Reading a minibinder's interface with V-type ATP synthase subunit F

A phenylalanine stands out in a loop of the target, the only aromatic side chain in a binding site made largely of leucines and isoleucines, with arginines and a lysine adding positive charge. The target is V-type ATP synthase subunit F from a Thermoprotei archaeon, and the design is a helical minibinder of 81 residues. Every structure and every effect on binding described here is a computed prediction, not a measurement.

Target sequence: MTIVAIGSDISIESLKILGARVLLVKDIENKDELAQIYSTILDSRAVIIEEELYKVVSNDLENILSTMSRPPLLIVVPNFKKPETDRLKELHERISLAIGVKLKWSK

Starting binder: GTITVRELRRRAQERLDAVDDEDIRESYAEDTDEVLDEFYPGDEDREVSAQEIAEKISPLTDPIAALAAAFLVIVIIMADD

Backbone model:
């Protein structure tokens, strides 16, 4: 079972380097992306999800979790687009570099 | 499962030492220590769970602190095998 992080902001990708499976969402209304999200959640021990995405899917997600005998731990993180801009900008830069390094290593 | 705050610091550092990126290592090391000091000031022997830390994330408004706390949850869950 895995830990899954779901977000639209690149900052969530830092959790991939730290051991989580990351789903970077382009269009939360896309049926294929939603199906992948829900399928991944069913096999997870914990779900880390951005606040904005959680607000969109919360009813469906809560219904899914309520059917599970052992639902994952749900963690909602605040949006990365709020002002703490210098620190967030530094995080974005560090994640962009780390993703580039990991992509080179994976190839 | 539960672990002490002291053991959580140690395991988080262990996990970060395996990360190849120096900037990510340094950023998360600083942020995780700050989060633990904020959540559990001076309470290194307190036993904590993934659920307990996850509940402290909910009221956070700083996304950098929230990511560091989420990393701590990952560390606890992975320690359970």
């Amino acid at each position: 079972m895995t830990i899954v992080a779901i977000g639209s902001d690149i900052s969530i990708e830092s959790l991939k380097i730290l051991g989580a499976r990351v789903l970077l969402v382009k269009d939360i209304e896309n049926k294929d992306e939603l199906a992948q999200i829900y399928s991944t959640i069913l096999d997870s021990r914990a779900v880390i999800i951005e606040e904005e995405l959680y607000k969109v899917v919360s009813n469906d997600l809560e219904n899914i979790l309520s059917t599970m005998s052992r639902p994952p731990l749900l963690i909602v993180v605040p949006n990365f687009k709020k002002p703490e801009t210098d620190r967030l900008k530094e995080l974005h830069e560090r994640i962009s570099l780390a993703i580039g390094v990991k992509l080179k290593w994976s190839k | 499962g539960t672990i002490t705050v002291r053991e959580l610091r140690r395991r988080a550092q262990e996990r970060l030492d395996a990360v190849d990126d120096e900037d990510i290592r340094e950023s998360y090391a600083e942020d995780t220590d700050e989060v633990l000091d904020e959540f559990y000031p001076g309470d290194e022997d307190r036993e904590v769970s993934a659920q307990e830390i996850a509940e402290k994330i909910s009221p956070l408004t700083d996304p950098i602190a929230a990511l560091a706390a989420a990393f701590l949850v990952i560390v606890i869950i992975m320690a359970d095998d």

That phenylalanine is the target's F80. The binder's fourth helix runs past it and along the target strands bearing I3, I48, I75 and V77. The third helix meets the target's L73 and I75, while the second lies against target helices, near L18 and R94. Each trial makes a substitution in the parent sequence, meaning the best design so far, and is compared with it.

As a result of Q51H, the first trial, predicted affinity toward the target is neither gained nor lost. Q51, in the binder's third helix, only grazes the target's L73, whereas the histidine ring rests against it. A closer contact evidently need not improve the interface as a whole, and the parent sequence keeps its glutamine.

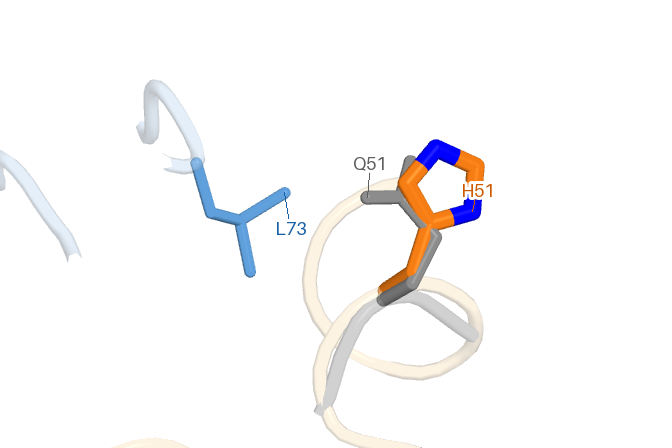
Q51H beside the target's L73, with the old side chain in gray, the new one in orange and target residues in blue. Dashes in these pictures mark polar contacts in a single prediction; the description keeps to bonds found in a majority of the models.

Against the target, A54Y makes for a far worse binder in the prediction. A54 lies further along the third helix, its methyl group against the target's L73 and I75. Tyrosine keeps both neighbors, reaches L74 and forms a hydrogen bond with that residue's backbone. The added contacts look attractive, but the ring is probably too large for a place where helix and strand approach closely. Alanine stays.

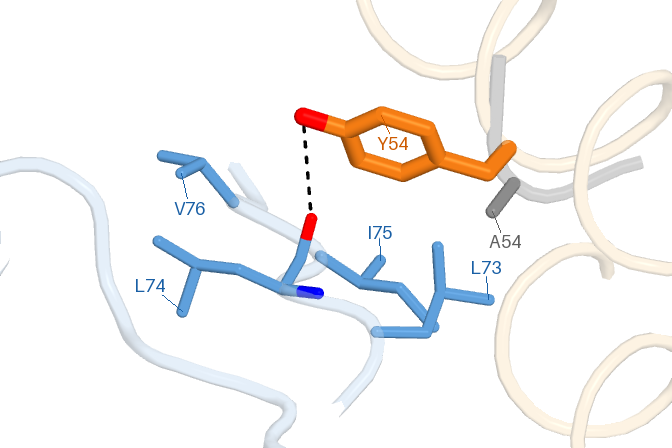
A54Y with the target's L73, L74, I75 and V76.

Carrying V19A, the binder is predicted to bind much like the parent sequence. V19, in the loop after the binder's first helix, leans on the target's I17, and the shorter alanine nearly loses touch with it. This hydrophobic contact seems to contribute little, although removing it brings no benefit either, so valine remains.

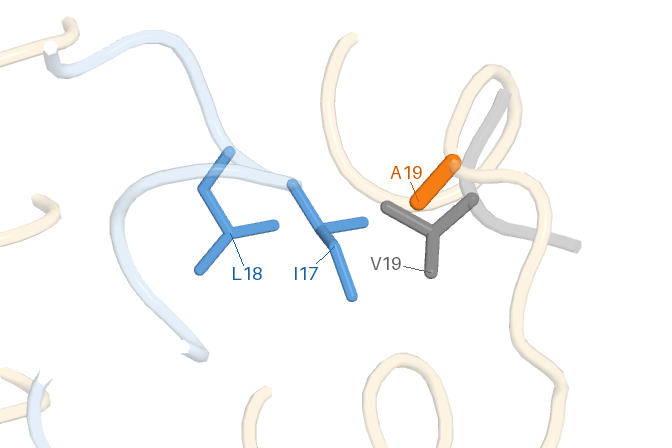
V19A near the target's I17 and L18.

Following A54L, the computed affinity for the target decreases relative to the parent sequence. Leucine touches the target's I75 but gives up the contact that alanine makes with L73, and in the fourth helix the binder's I77 parts from the target's I3. Leucine is a natural chemical match for these neighbors, so size is the likelier problem, as with tyrosine. Extra bulk here may shift how the whole binder sits. The substitution is dropped.

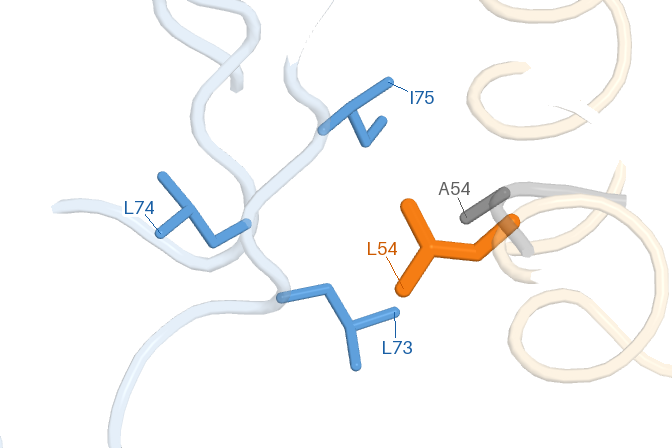
A54L with the target's L73, L74 and I75.

Swapped into the parent sequence, Q51R does not appreciably alter predicted binding. Like histidine, arginine lies more fully against the target's L73 than glutamine does, presumably using the nonpolar part of its long side chain. Quite different residues fare alike at position 51, which suggests a tolerant spot at the margin of the interface. Glutamine is retained.

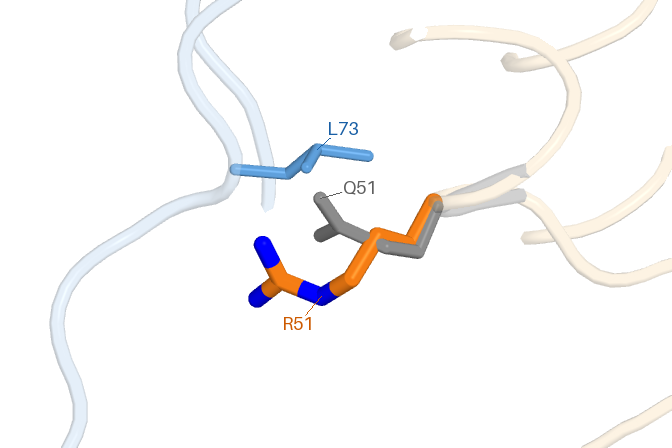
Q51R beside the target's L73.

The binder with D62E roughly matches the parent sequence in modelled affinity. D62, in the loop leading into the binder's fourth helix, forms a salt bridge with the target's R87. Glutamate has the same charge and is one methylene longer, yet it loses the bridge and only brushes the target's P78. The bridge may be worth little, as is common for ion pairs that compete with water. D62 is left in place.

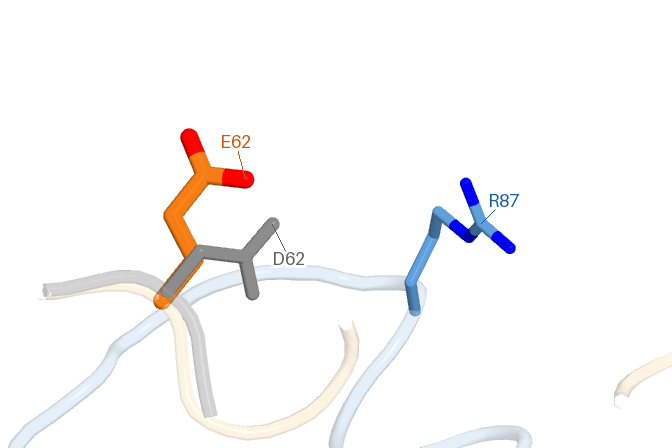
D62E and the target's R87.

With D43E, affinity is predicted to be neither gained nor lost. Position 43 is in a binder loop, and neither acid makes lasting contact with the target. A conservative substitution away from the interface has little means of affecting it, and this one is not carried forward.

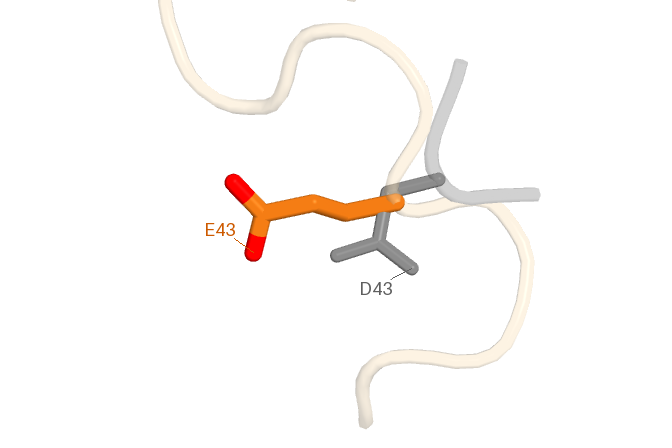
D43E, with no target residue close enough to be drawn.

A50L makes for a worse predicted binder against this target. A50, in the third helix, is only just within reach of the target's L73, and leucine settles against it. The fourth helix changes too, with the binder's A70 picking up the target's L15 and the binder's I74 losing the target's I48. The new contact may therefore come at the price of a poorer fit along the strands. The parent sequence keeps A50.

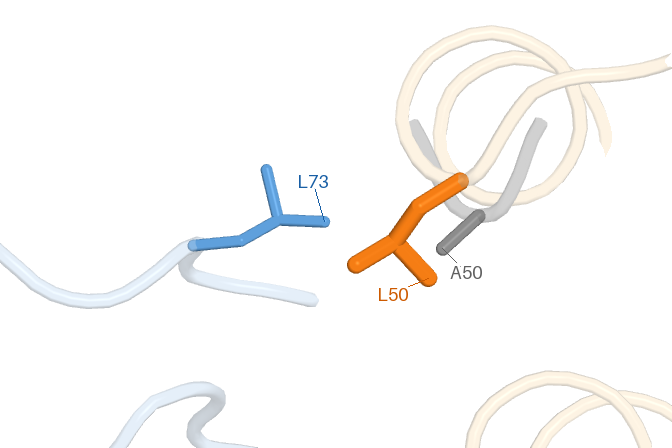
A50L beside the target's L73.

Carrying F71E, the binder is expected to bind worse than the parent sequence. F71 projects from the fourth helix onto the target's L18, and glutamate still reaches that leucine. The partner is the same but the chemistry differs: a broad nonpolar ring gives way to a carboxylate, which is costly to strip of water and finds no compensating charge on a leucine. That is the likely reason for the loss, and phenylalanine stays.

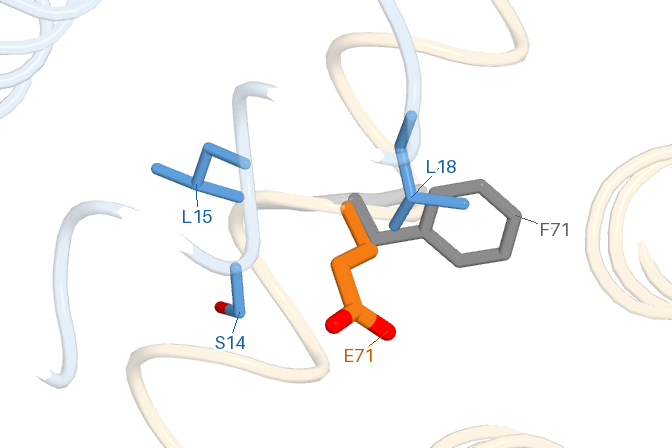
F71E with the target's S14, L15 and L18.

With the parent sequence as reference, predicted affinity falls after A70L. A70 sits in the middle of the fourth helix against the target's I48. Leucine adds the target's L15, V77 and F80, but other parts of the binder loosen: Y28 no longer rests against the target's S14, A54 leaves L73, and I57 leaves I75. The larger side chain seems to act as a wedge, making contacts of its own while lifting neighboring helices away. It is not kept.

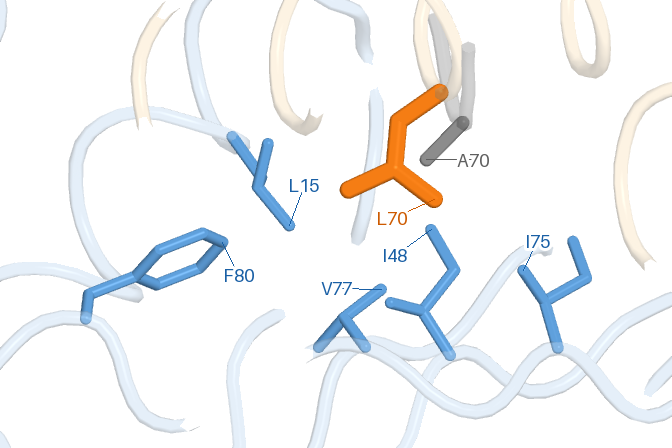
A70L among the target's L15, I48, I75, V77 and F80.

Introducing A54G leaves computed binding essentially unaltered. Without its methyl group, position 54 loses the target's L73 and is left with only a faint contact to I75. Meanwhile the binder's Q51 closes on L73 and its I74 reaches the target's L15, which may compensate. Taken with the tyrosine and leucine trials, this suggests that leaving room matters more here than making contact. Alanine remains in the parent sequence.

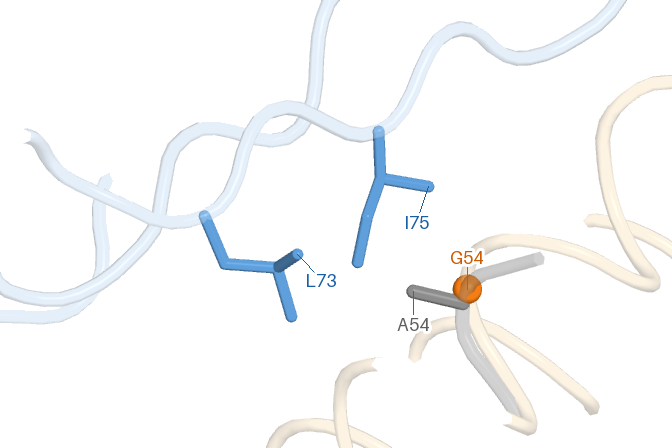
A54G with the target's L73 and I75.

The binder with D23T is predicted to outbind the parent sequence. Position 23, in the second helix, lies against the target's R94 both before and after, so the contacts alone do not explain the gain. Although an acid beside an arginine sounds ideal, D23 forms no salt bridge with it in the model. Threonine, uncharged and bearing a methyl group, may simply sit more comfortably along the arginine's hydrocarbon stem. The D23T design becomes the parent sequence.

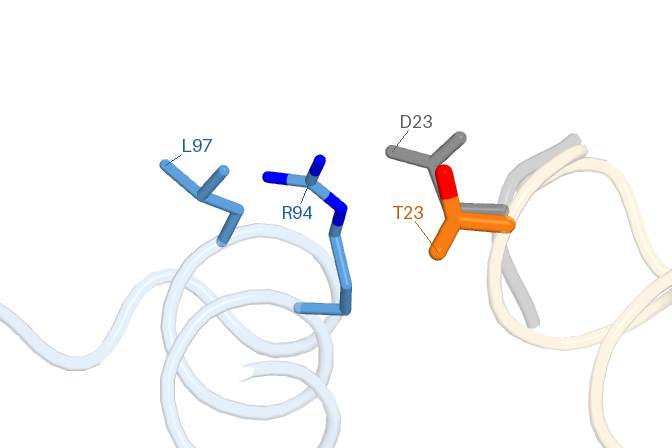
D23T with the target's R94 and L97.

As a result of M78D, made in this new parent sequence, predicted affinity is lost. M78, near the end of the fourth helix, covers the target's I3, which the short, charged aspartate hardly reaches. Elsewhere the binder's R15 gains a hydrogen bond to the backbone of the target's L18, while its D62 comes close to the like-charged E84 of the target. The loss of nonpolar cover over I3 is the simplest explanation, perhaps compounded by that repulsion. Methionine is retained.

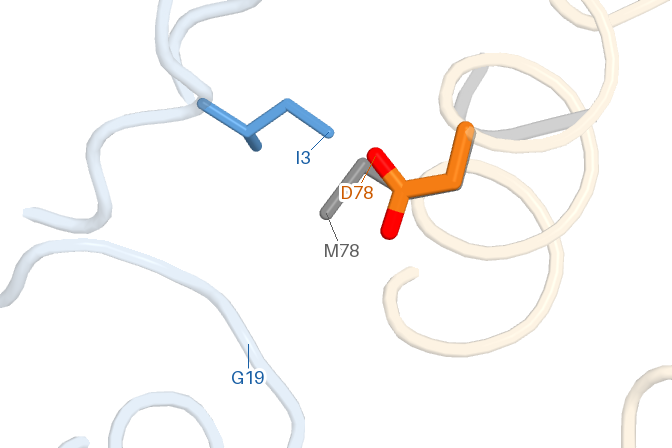
M78D near the target's I3 and G19.

Against the target, L16W yields a worse binder in the model. L16, in the first helix, has only glancing contact with the target's L18, whereas tryptophan presses against both I17 and L18. The binder's Y28 moves over to I17, giving up its hydrogen bond to the target's S14 and its packing against S14 and L18. The binder's F71 now touches S14, and its L67 reaches the target's L91. The bulky indole appears to displace a well-seated tyrosine, a loss the new contacts do not repay. L16 stays.

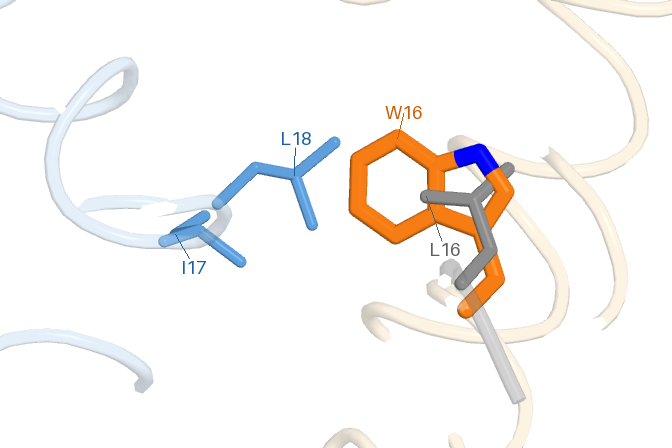
L16W with the target's I17 and L18.

Carrying I64M, the binder is predicted to bind better than the parent sequence. I64, near the start of the fourth helix, lies against the target's R87, L88 and L91. Methionine keeps L91 and exchanges the others for F80. Its unbranched, flexible side chain may fit this hydrophobic corner better, and sulfur often interacts favorably with aromatic rings. The binder's D21, T23 and P63 also gain contacts with the target's K102, A98 and P78 respectively, while its L67 loses the target's S11, so part of the benefit may come from a broader resettling. I64M joins D23T in the parent sequence.

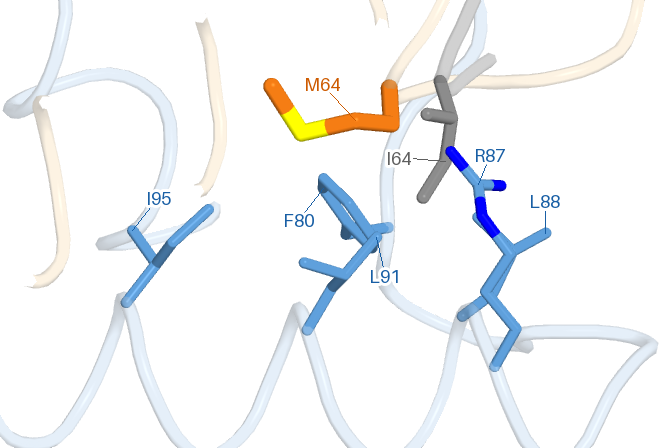
I64M with the target's F80, R87, L88, L91 and I95.

Following I57T, modelled affinity is maintained at about the level of the parent sequence. I57, in the third helix, rests on the target's I75, and so does threonine. Both side chains branch at the beta carbon, and the smaller, more polar one seems to offer enough surface for this contact. With nothing gained, isoleucine is kept.

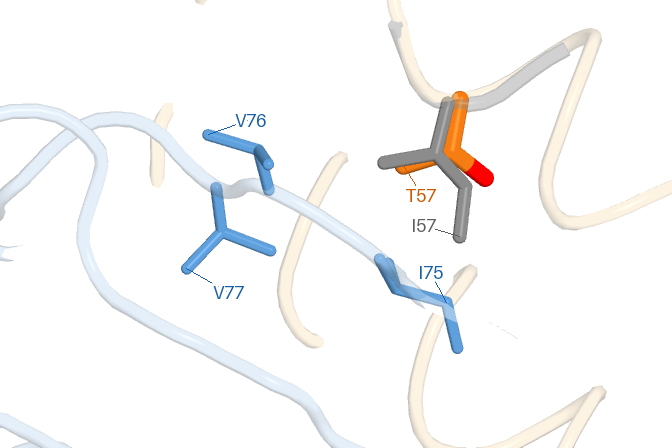
I57T with the target's I75, V76 and V77.

Swapped into the parent sequence, I77V impairs predicted binding. I77, late in the fourth helix, lies against the target's I3 and R45. Valine keeps both and adds a backbone hydrogen bond to R45, so the contacts offer no clear reason for the decline. Being one carbon shorter, it may fill the space less completely. The substitution is not adopted.

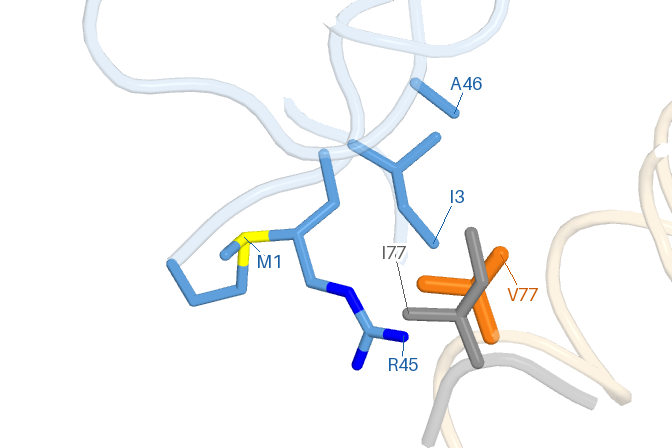
I77V with the target's M1, I3, R45 and A46.

The best design overall carries D23T and I64M. It is predicted to bind far better than the starting binder, and its interface is modelled with confidence.

Final binder: GTITVRELRRRAQERLDAVDDETIRESYAEDTDEVLDEFYPGDEDREVSAQEIAEKISPLTDPMAALAAAFLVIVIIMADD

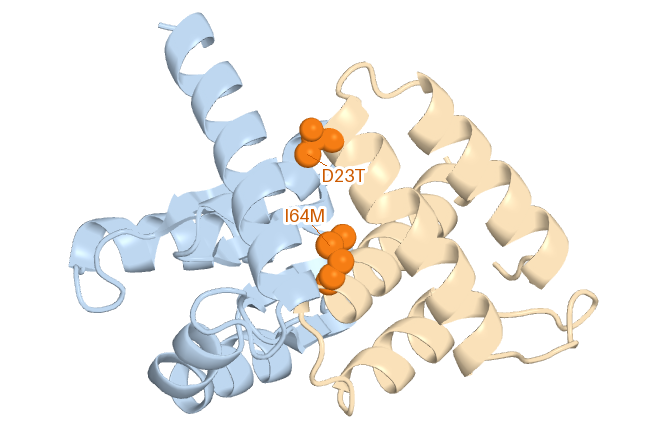
The whole final complex, with the target in pale blue, the binder in pale orange and the side chains that differ from the start as orange spheres.

The predictions favor a binder whose fourth helix lays a closely fitted nonpolar face along the target. That means methionine at binder position 64 against the target's F80 and L91, phenylalanine at 71 over L18, and isoleucine at 77 and methionine at 78 around I3. The binder's P63, L67 and I74 complete this face, though no trial varies them. In the second helix, threonine is favored over aspartate at 23 beside the target's R94, and Y28 appears best left undisturbed against S14 and L18. The final model also pairs the binder's D21 with the target's K102, E26 with R94, D31 and D62 with R87, and D80 with R45, but the only one of these bridges tested, that of D62, seems dispensable.

Small side chains are favored at binder positions 50, 54 and 70, while 19, 43, 51, 57 and 62 tolerate the substitutions tried. The predictions argue against acids at 71 and 78, where the target offers hydrophobic partners, against shortening I77, and against extra bulk at 16, 50, 54 or 70. On this surface, they favor side chains that fit the available space and let their neighbors keep their contacts.